Redesigning a minibinder against a DNA ligase BRCT domain

The target was the BRCT domain of DNA ligase from Treponema pallidum: HVHAPLHGMSFCFSGDLDGMTRAQAIALVQRLGGTVKTAVSTQLTYLVSNDPHGQSRKCQNAVRCGVRIISEHVFLALCTPGT

The starting design was a 77-residue minibinder: SRLRREYNRVERALARAKRTRELADVSFLVDKALDVVDAAKDPRLEALMKRVEGTDSIDETLSIIDELAAVAKSILN

Predicted starting complex, target first:
Amino acid sequence: HVHAPLHGMSFCFSGDLDGMTRAQAIALVQRLGGTVKTAVSTQLTYLVSNDPHGQSRKCQNAVRCGVRIISEHVFLALCTPGT
Amino acid sequence: SRLRREYNRVERALARAKRTRELADVSFLVDKALDVVDAAKDPRLEALMKRVEGTDSIDETLSIIDELAAVAKSILN
Repeated sequence: HVHAPLHGMSFCFSGDLDGMTRAQAIALVQRLGGTVKTAVSTQLTYLVSNDPHGQSRKCQNAVRCGVRIISEHVFLALCTPGT
Repeated sequence: SRLRREYNRVERALARAKRTRELADVSFLVDKALDVVDAAKDPRLEALMKRVEGTDSIDETLSIIDELAAVAKSILN
């Protein structure tokens, strides 16, 4: 089937995405071997947000937990390595 | 009445997530629950969201956020 480029990684989504629905993003993570969490915790690898400087509680929680916040663009780059 | 608006939004998201049980709908619901917590600034709601952060169970998440919505409603009354 497939490389699993997101193996061992977990993702949480905050806010709207520009190029896909949240359902599509979740399906993509799972297809590529990653897991999706609905809340931020210290075990989370990335929070995906296009508004990382906003006042959202998920973004605030990511900072408190030491979880890296990445944009949708960076997330998509993780999904398509080597091209 | 920011809390009233966020409460109405979380109730709609909760109804949908209960019906579909889809991870995307639960994910959106958690966003709306956090908006309620931010609007209310009530320690009971903070404690409930910490419980959500500690579970991967959809059923447990829905149950906790149902309680969160009830507490928010009591604050509005």

The binder met the site with helices 2 and 3 and the following loop. Helix 2 lay against target A23, I26, V36 and T38, while acidic binder side chains paired with target R22, K37, R57 and K58. All structures and binding effects here were predicted by computation, not measured. Each trial modified the best design so far, called the parent, and was compared with it. Residues belong to the binder unless labelled as the target's.

Trial 1 made L34D in helix 2, where the leucine had rested against target R57 and K58. By the model, the variant was more likely to bind, and it became the parent. The aspartate still touched both residues, adding a salt bridge to target R57 and a hydrogen bond to the backbone of target K58. D38 gave up its bridge to that arginine, V37 and M49 settled against it, and D31 bonded to the backbone of target G15. A carboxylate probably suited this basic patch better than a hydrocarbon.

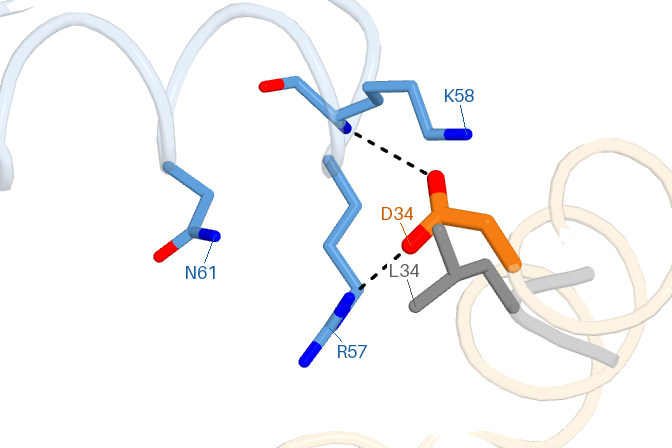
L34D beside target R57, K58 and N61, with the old side chain gray, the new one orange and target residues blue. Here and below, any dashes link polar atoms that lie close in one sampled model; the text follows the consensus of the predictions, so the two can differ.

Trial 2 made D56F, replacing a loop aspartate that formed a salt bridge with target K37. The model judged binding less likely. The phenylalanine only grazed the lysine, so a charge pair had apparently been traded for very little packing.

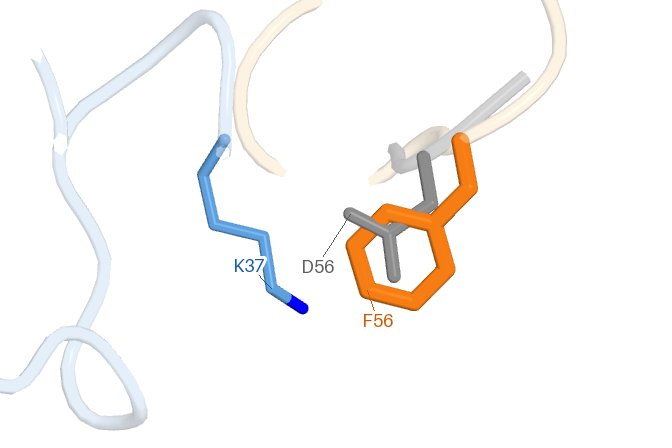
D56F beside target K37.

Trial 3 made K50R/K73R in helices 3 and 4, where neither lysine had lasting contact with the target. This design was predicted more likely to bind, and both substitutions were kept. R73 made no regular contact either, and R50 sat near target R57 and R64, whose like charges should repel it. The contacts did not explain the gain.

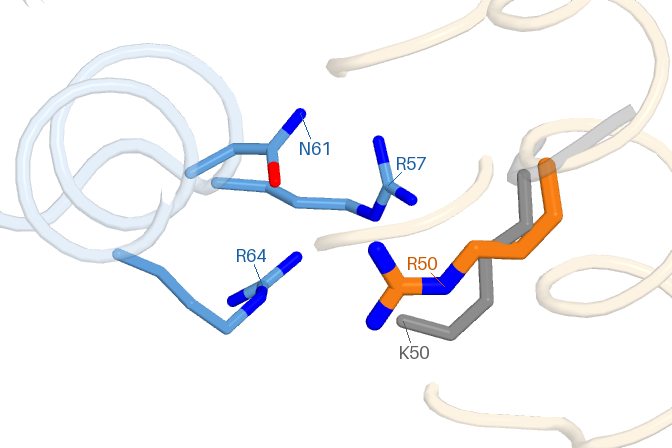
K50R near target R57, N61 and R64.

Trial 4 made D34K/D56H, changing the aspartates paired with target R57 and K37, respectively. Binding became far less likely, by the model, and the binder could not be placed reliably. Removing acids and bringing a lysine to a basic surface plausibly spoiled the charge match, though neither substitution was tested alone.

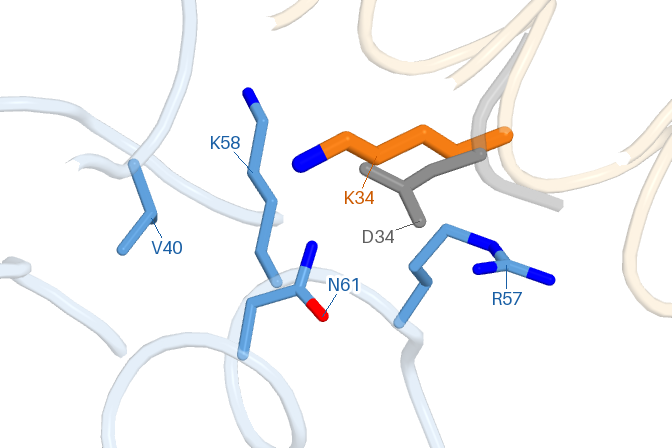
D34K with target V40, R57, K58 and N61.

Trial 5 combined A24M/D34E/E46L/E53L. A24 had touched target A23, and the acids had all paired with target R57, with E53 in helix 3 also touching target A39 and hydrogen bonding to target N61. The model rated the variant far less likely to bind. No dependable arrangement emerged. Leucines cannot form salt bridges, which offered one explanation, but the longer side chains at 24 and 34 may also have mattered.

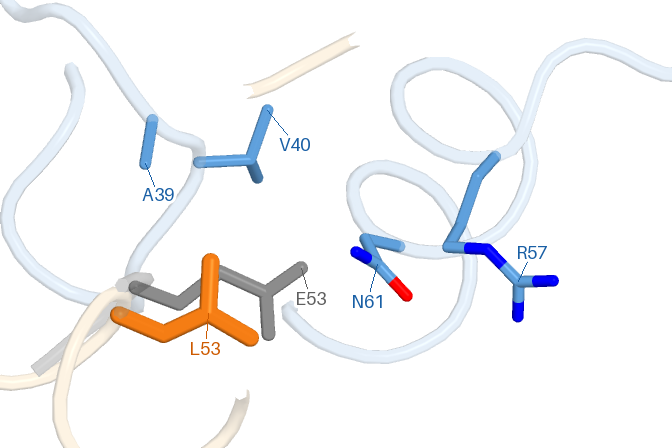
E53L with target A39, V40, R57 and N61.

Trial 6 combined A24W/V30Q/D34Q/R50L. In the parent, A24 touched target A23, V30 lay on target T38 and A39, D34 paired with target R57, and R50 sat near that arginine. Predicted binding was far less likely. The binder's position was uncertain, so crowding by tryptophan and loss of the aspartate's charge remained only possible causes.

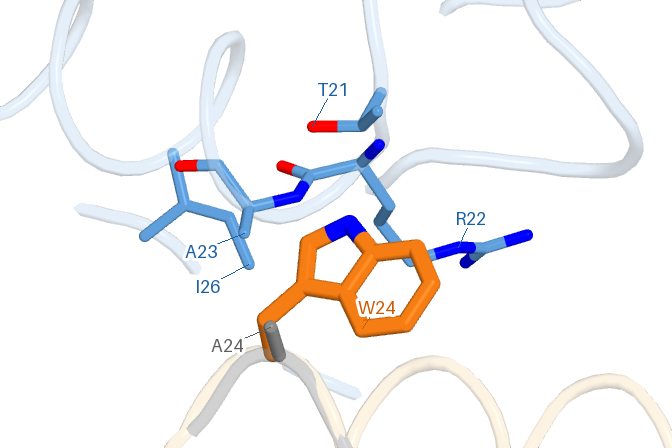
A24W, with the variant laid onto the parent's pose, beside target T21, R22, A23 and I26.

Trial 7 made V37E in helix 2, where the valine leaned on target R57. The variant was less likely to bind, by the model. Glutamate hardly reached the arginine and formed no salt bridge, while V30, D31 and D34 lost packing against target A39, S14 and K58, respectively. An opposite charge nearby apparently could not replace the valine's fit.

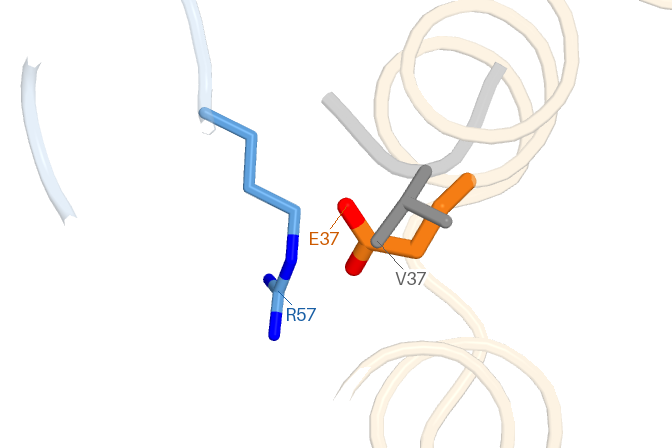
V37E beside target R57.

Trial 8 made V37A, changing the same valine next to target R57. The model found this design less likely to bind. Alanine scarcely met the arginine, and other contacts were unchanged. Together, the two substitutions suggested that position 37 needed nonpolar bulk close to the helix, since an arginine offers packing surface as well as charge.

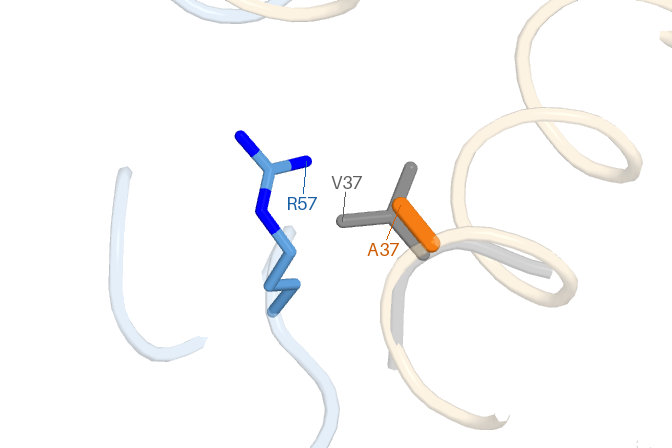
V37A beside target R57.

Trial 9 made D34A/E53Q, neutralizing acids that both paired with target R57. Binding was computed to be far less likely. A34 still touched the arginine, but Q53 left its former partners for a hydrogen bond with target R64. D38 regained its bridge to target R57, which seemingly could not make up for the pairings removed.

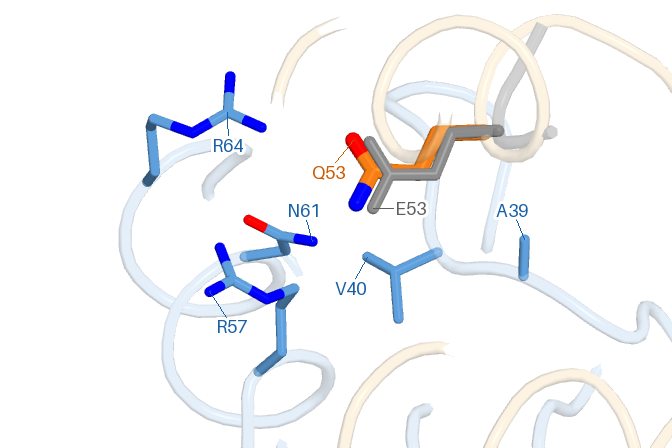
E53Q with target A39, V40, R57, N61 and R64.

Trial 10 combined L23I/V30T/E46D/D59S. In helix 2, L23 had lain against target I26 and V36, and V30 against target T38 and A39. E46 in helix 3 had paired with target R57, while D59 in helix 4 had no regular partner on the target. By the model, the design was more likely to bind, and all four substitutions passed into the parent. I23 and D46 preserved the earlier contacts, and S59 stayed out of the interface. T30 packed against target T38 and hydrogen bonded to its backbone and to target K58, although D31 and D34 lost some packing. Threonine adds a hydroxyl to a valine-like shape, making it a plausible contributor, but its effect was not isolated.

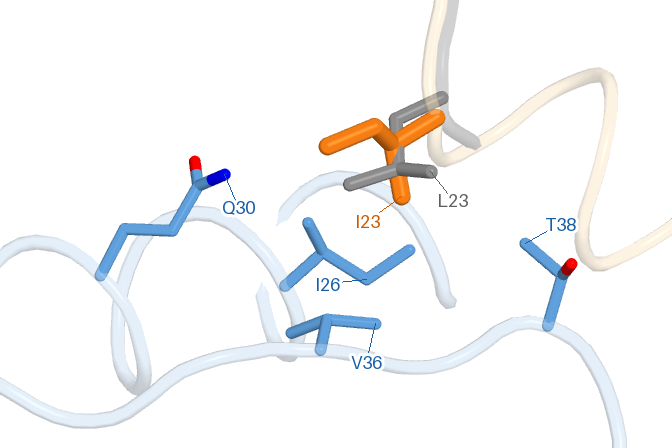
L23I with target I26, Q30, V36 and T38.

Trial 11 made E53H alone, replacing the glutamate that touched target A39, paired with target R57 and bonded to target N61. The model considered binding far less likely. Histidine packed against target A39, V40 and N61 and hydrogen bonded to that asparagine and the valine's backbone. However, neither it nor D34 now formed a salt bridge with target R57. The negative charge probably mattered more than the added contacts.

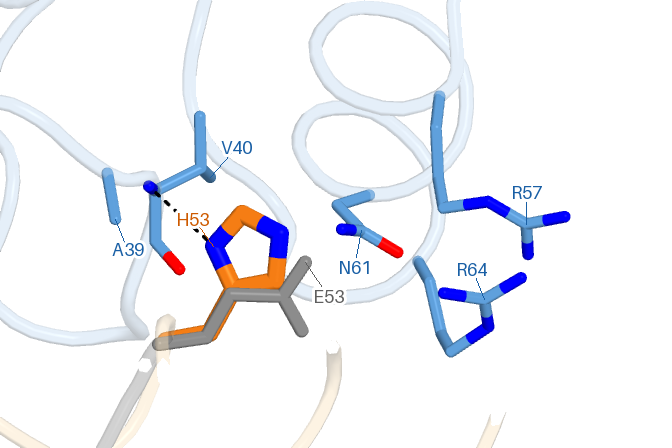
E53H with target A39, V40, R57, N61 and R64.

Trial 12 made S27M/E53R. S27 in helix 2 had hydrogen bonded to target R22, and E53 had paired with target R57. This variant was far less likely to bind, according to the model. Methionine reached target C12, F13, I26 and T38, and its backbone bonded to target K58, while R53 touched only target V40. The bonds from position 27 to target R22 disappeared, as did D34's salt bridge. New hydrophobic packing apparently did not offset the disrupted polar network.

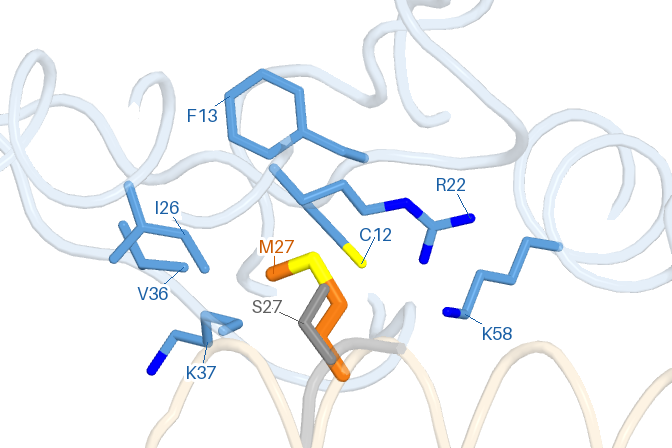
S27M with target C12, F13, R22, I26, V36, K37 and K58.

Trial 13 made I23L/D34Y/D46E/R73K, restoring three starting residues alongside a new tyrosine. I23 had touched target I26 and V36, both aspartates had paired with target R57, and R73 had lain outside the interface. The prediction was that binding was less likely. L23 added contact with target T38, and E46 kept its bridge. Y34 lay against target R57 and K58 and bonded to target N61, but the arginine lost its pairing with positions 34 and 53 while regaining D38. That exchange may have been unfavorable, though the reversions could have contributed.

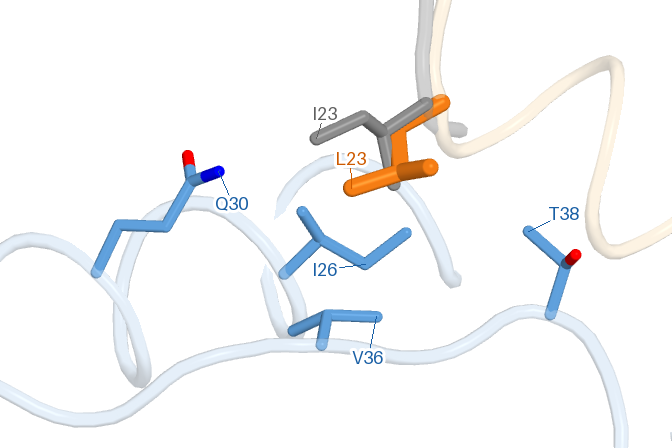
I23L with target I26, Q30, V36 and T38.

Trial 14 combined I23L/T30I/E53G/L68F. I23 had rested on target I26 and V36, T30 had bonded to target T38 and K58, and E53 had engaged target A39, R57 and N61. L68 in helix 4 had no persistent target contact. The design came out far less likely to bind in the model. L23 and G53 merely brushed the target, I30 packed without hydrogen bonding, and F68 remained uninvolved. Lost polar contacts were a likely cause, and glycine may also have loosened helix 3.

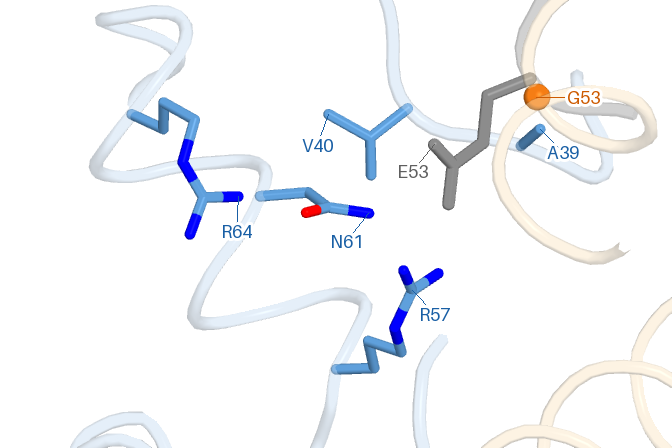
E53G with target A39, V40, R57, N61 and R64.

Trial 15 made M49L/V52L/E53L/D56E across helix 3 and the loop. M49 had leaned on target R57, V52 had skimmed target A39, and E53 and D56 had paired with target R57 and K37. By the model, binding was far less likely. Positions 49, 52 and 56 kept their contacts, whereas L53 only packed against target V40 and N61, and D34 lost its salt bridge. The resemblance to E53H pointed toward position 53, without clearing the other substitutions.

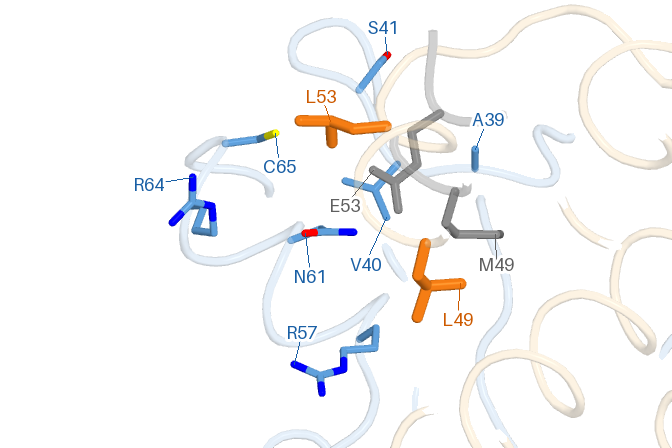
E53L and M49L with target A39, V40, S41, R57, N61, R64 and C65.

Trial 16 made T30Q/R50W. T30 had both packed and hydrogen bonded at target T38, while R50 had sat near target R57. The model ranked the variant less likely to bind. Glutamine kept the threonine's hydrogen bonds but not its packing, and tryptophan lay against target R57 and Q60. E53 gained a bridge to target K58, but V26, S27 and D31 lost interactions with target T38, R22 and G15, respectively. The larger residues may have disturbed the seating of helix 2.

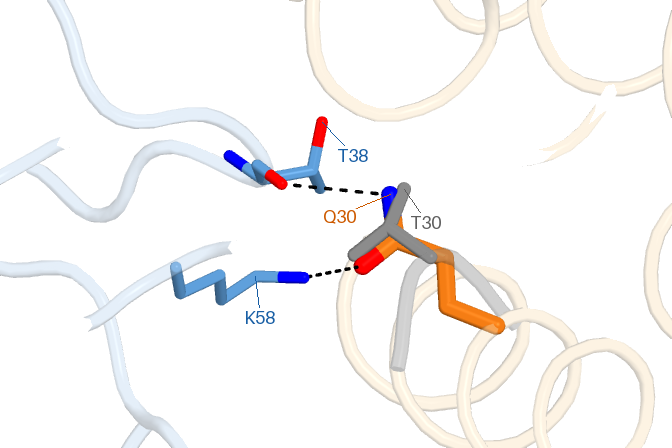
T30Q with target T38 and K58.

Trial 17 made M49Y, replacing the helix 3 methionine that lay against target R57. This single substitution left the design far less likely to bind, by the model. Tyrosine still touched the arginine, but E53 left target A39 and R57 to pair with target R64. The rigid ring probably rearranged a charge network that flexible methionine had accommodated.

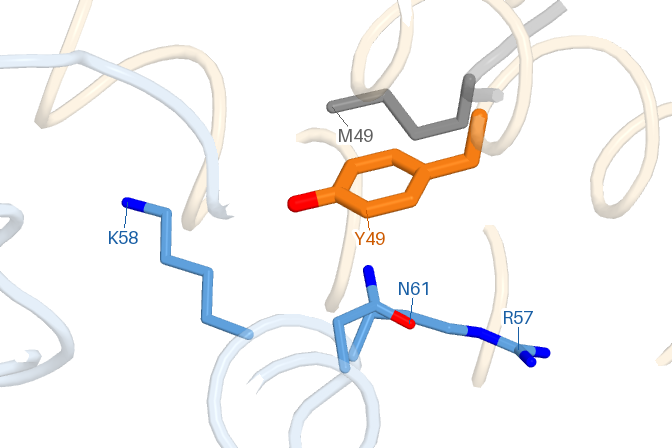
M49Y with target R57, K58 and N61.

Trial 18 made D34Q, exchanging the aspartate that touched and paired with target R57 for a longer, neutral amide. Binding was predicted to be far less likely, and no trustworthy complex was obtained. Charge loss probably contributed, but designs with leucine, alanine or tyrosine here had still docked, so glutamine's shape or polarity may also have mattered.

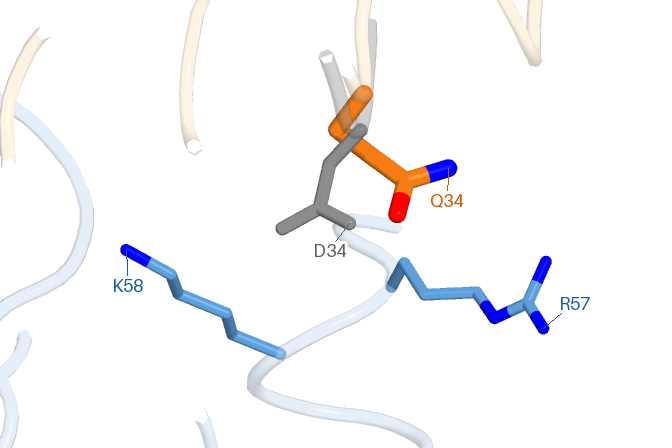
D34Q with target R57 and K58.

The best design overall came from trial 10 and carried L23I/V30T/L34D/E46D/K50R/D59S/K73R. By the model, it was far more likely to bind than the start, and its interface was predicted with confidence.

Its sequence was: SRLRREYNRVERALARAKRTREIADVSFLTDKADDVVDAAKDPRLDALMRRVEGTDSISETLSIIDELAAVARSILN

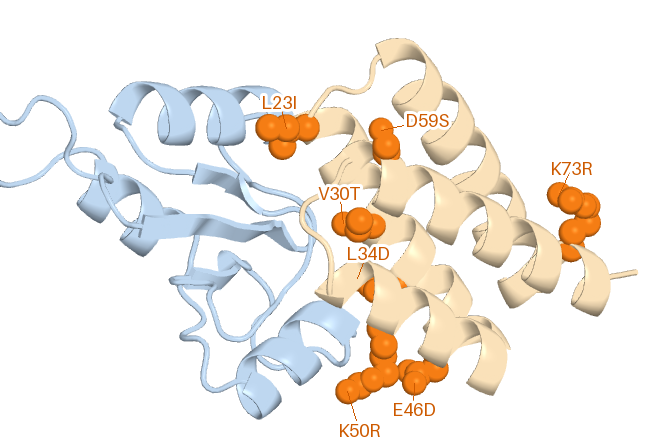
The final complex, with the target pale blue, the binder pale orange and side chains that differ from the start as orange spheres.

For this target, the predictions favored an acidic cluster of D34, D46 and E53 around target R57, supported by nonpolar V37 and flexible M49. Single substitutions gave the clearest support for D34, V37, M49 and E53, and for an acid at 56 facing target K37. Along helix 2, the favored design placed aliphatic I23 against target I26 and V36, A24 against target A23, and V26 against target T38. Small hydroxyl side chains at 27 and 30 supplied hydrogen bonds, and D31 paired with target R22 and K58. The predictions argued against neutralizing or reversing the charges at 34 and 53, shrinking or charging position 37, and putting aromatic rings at 49 or 56.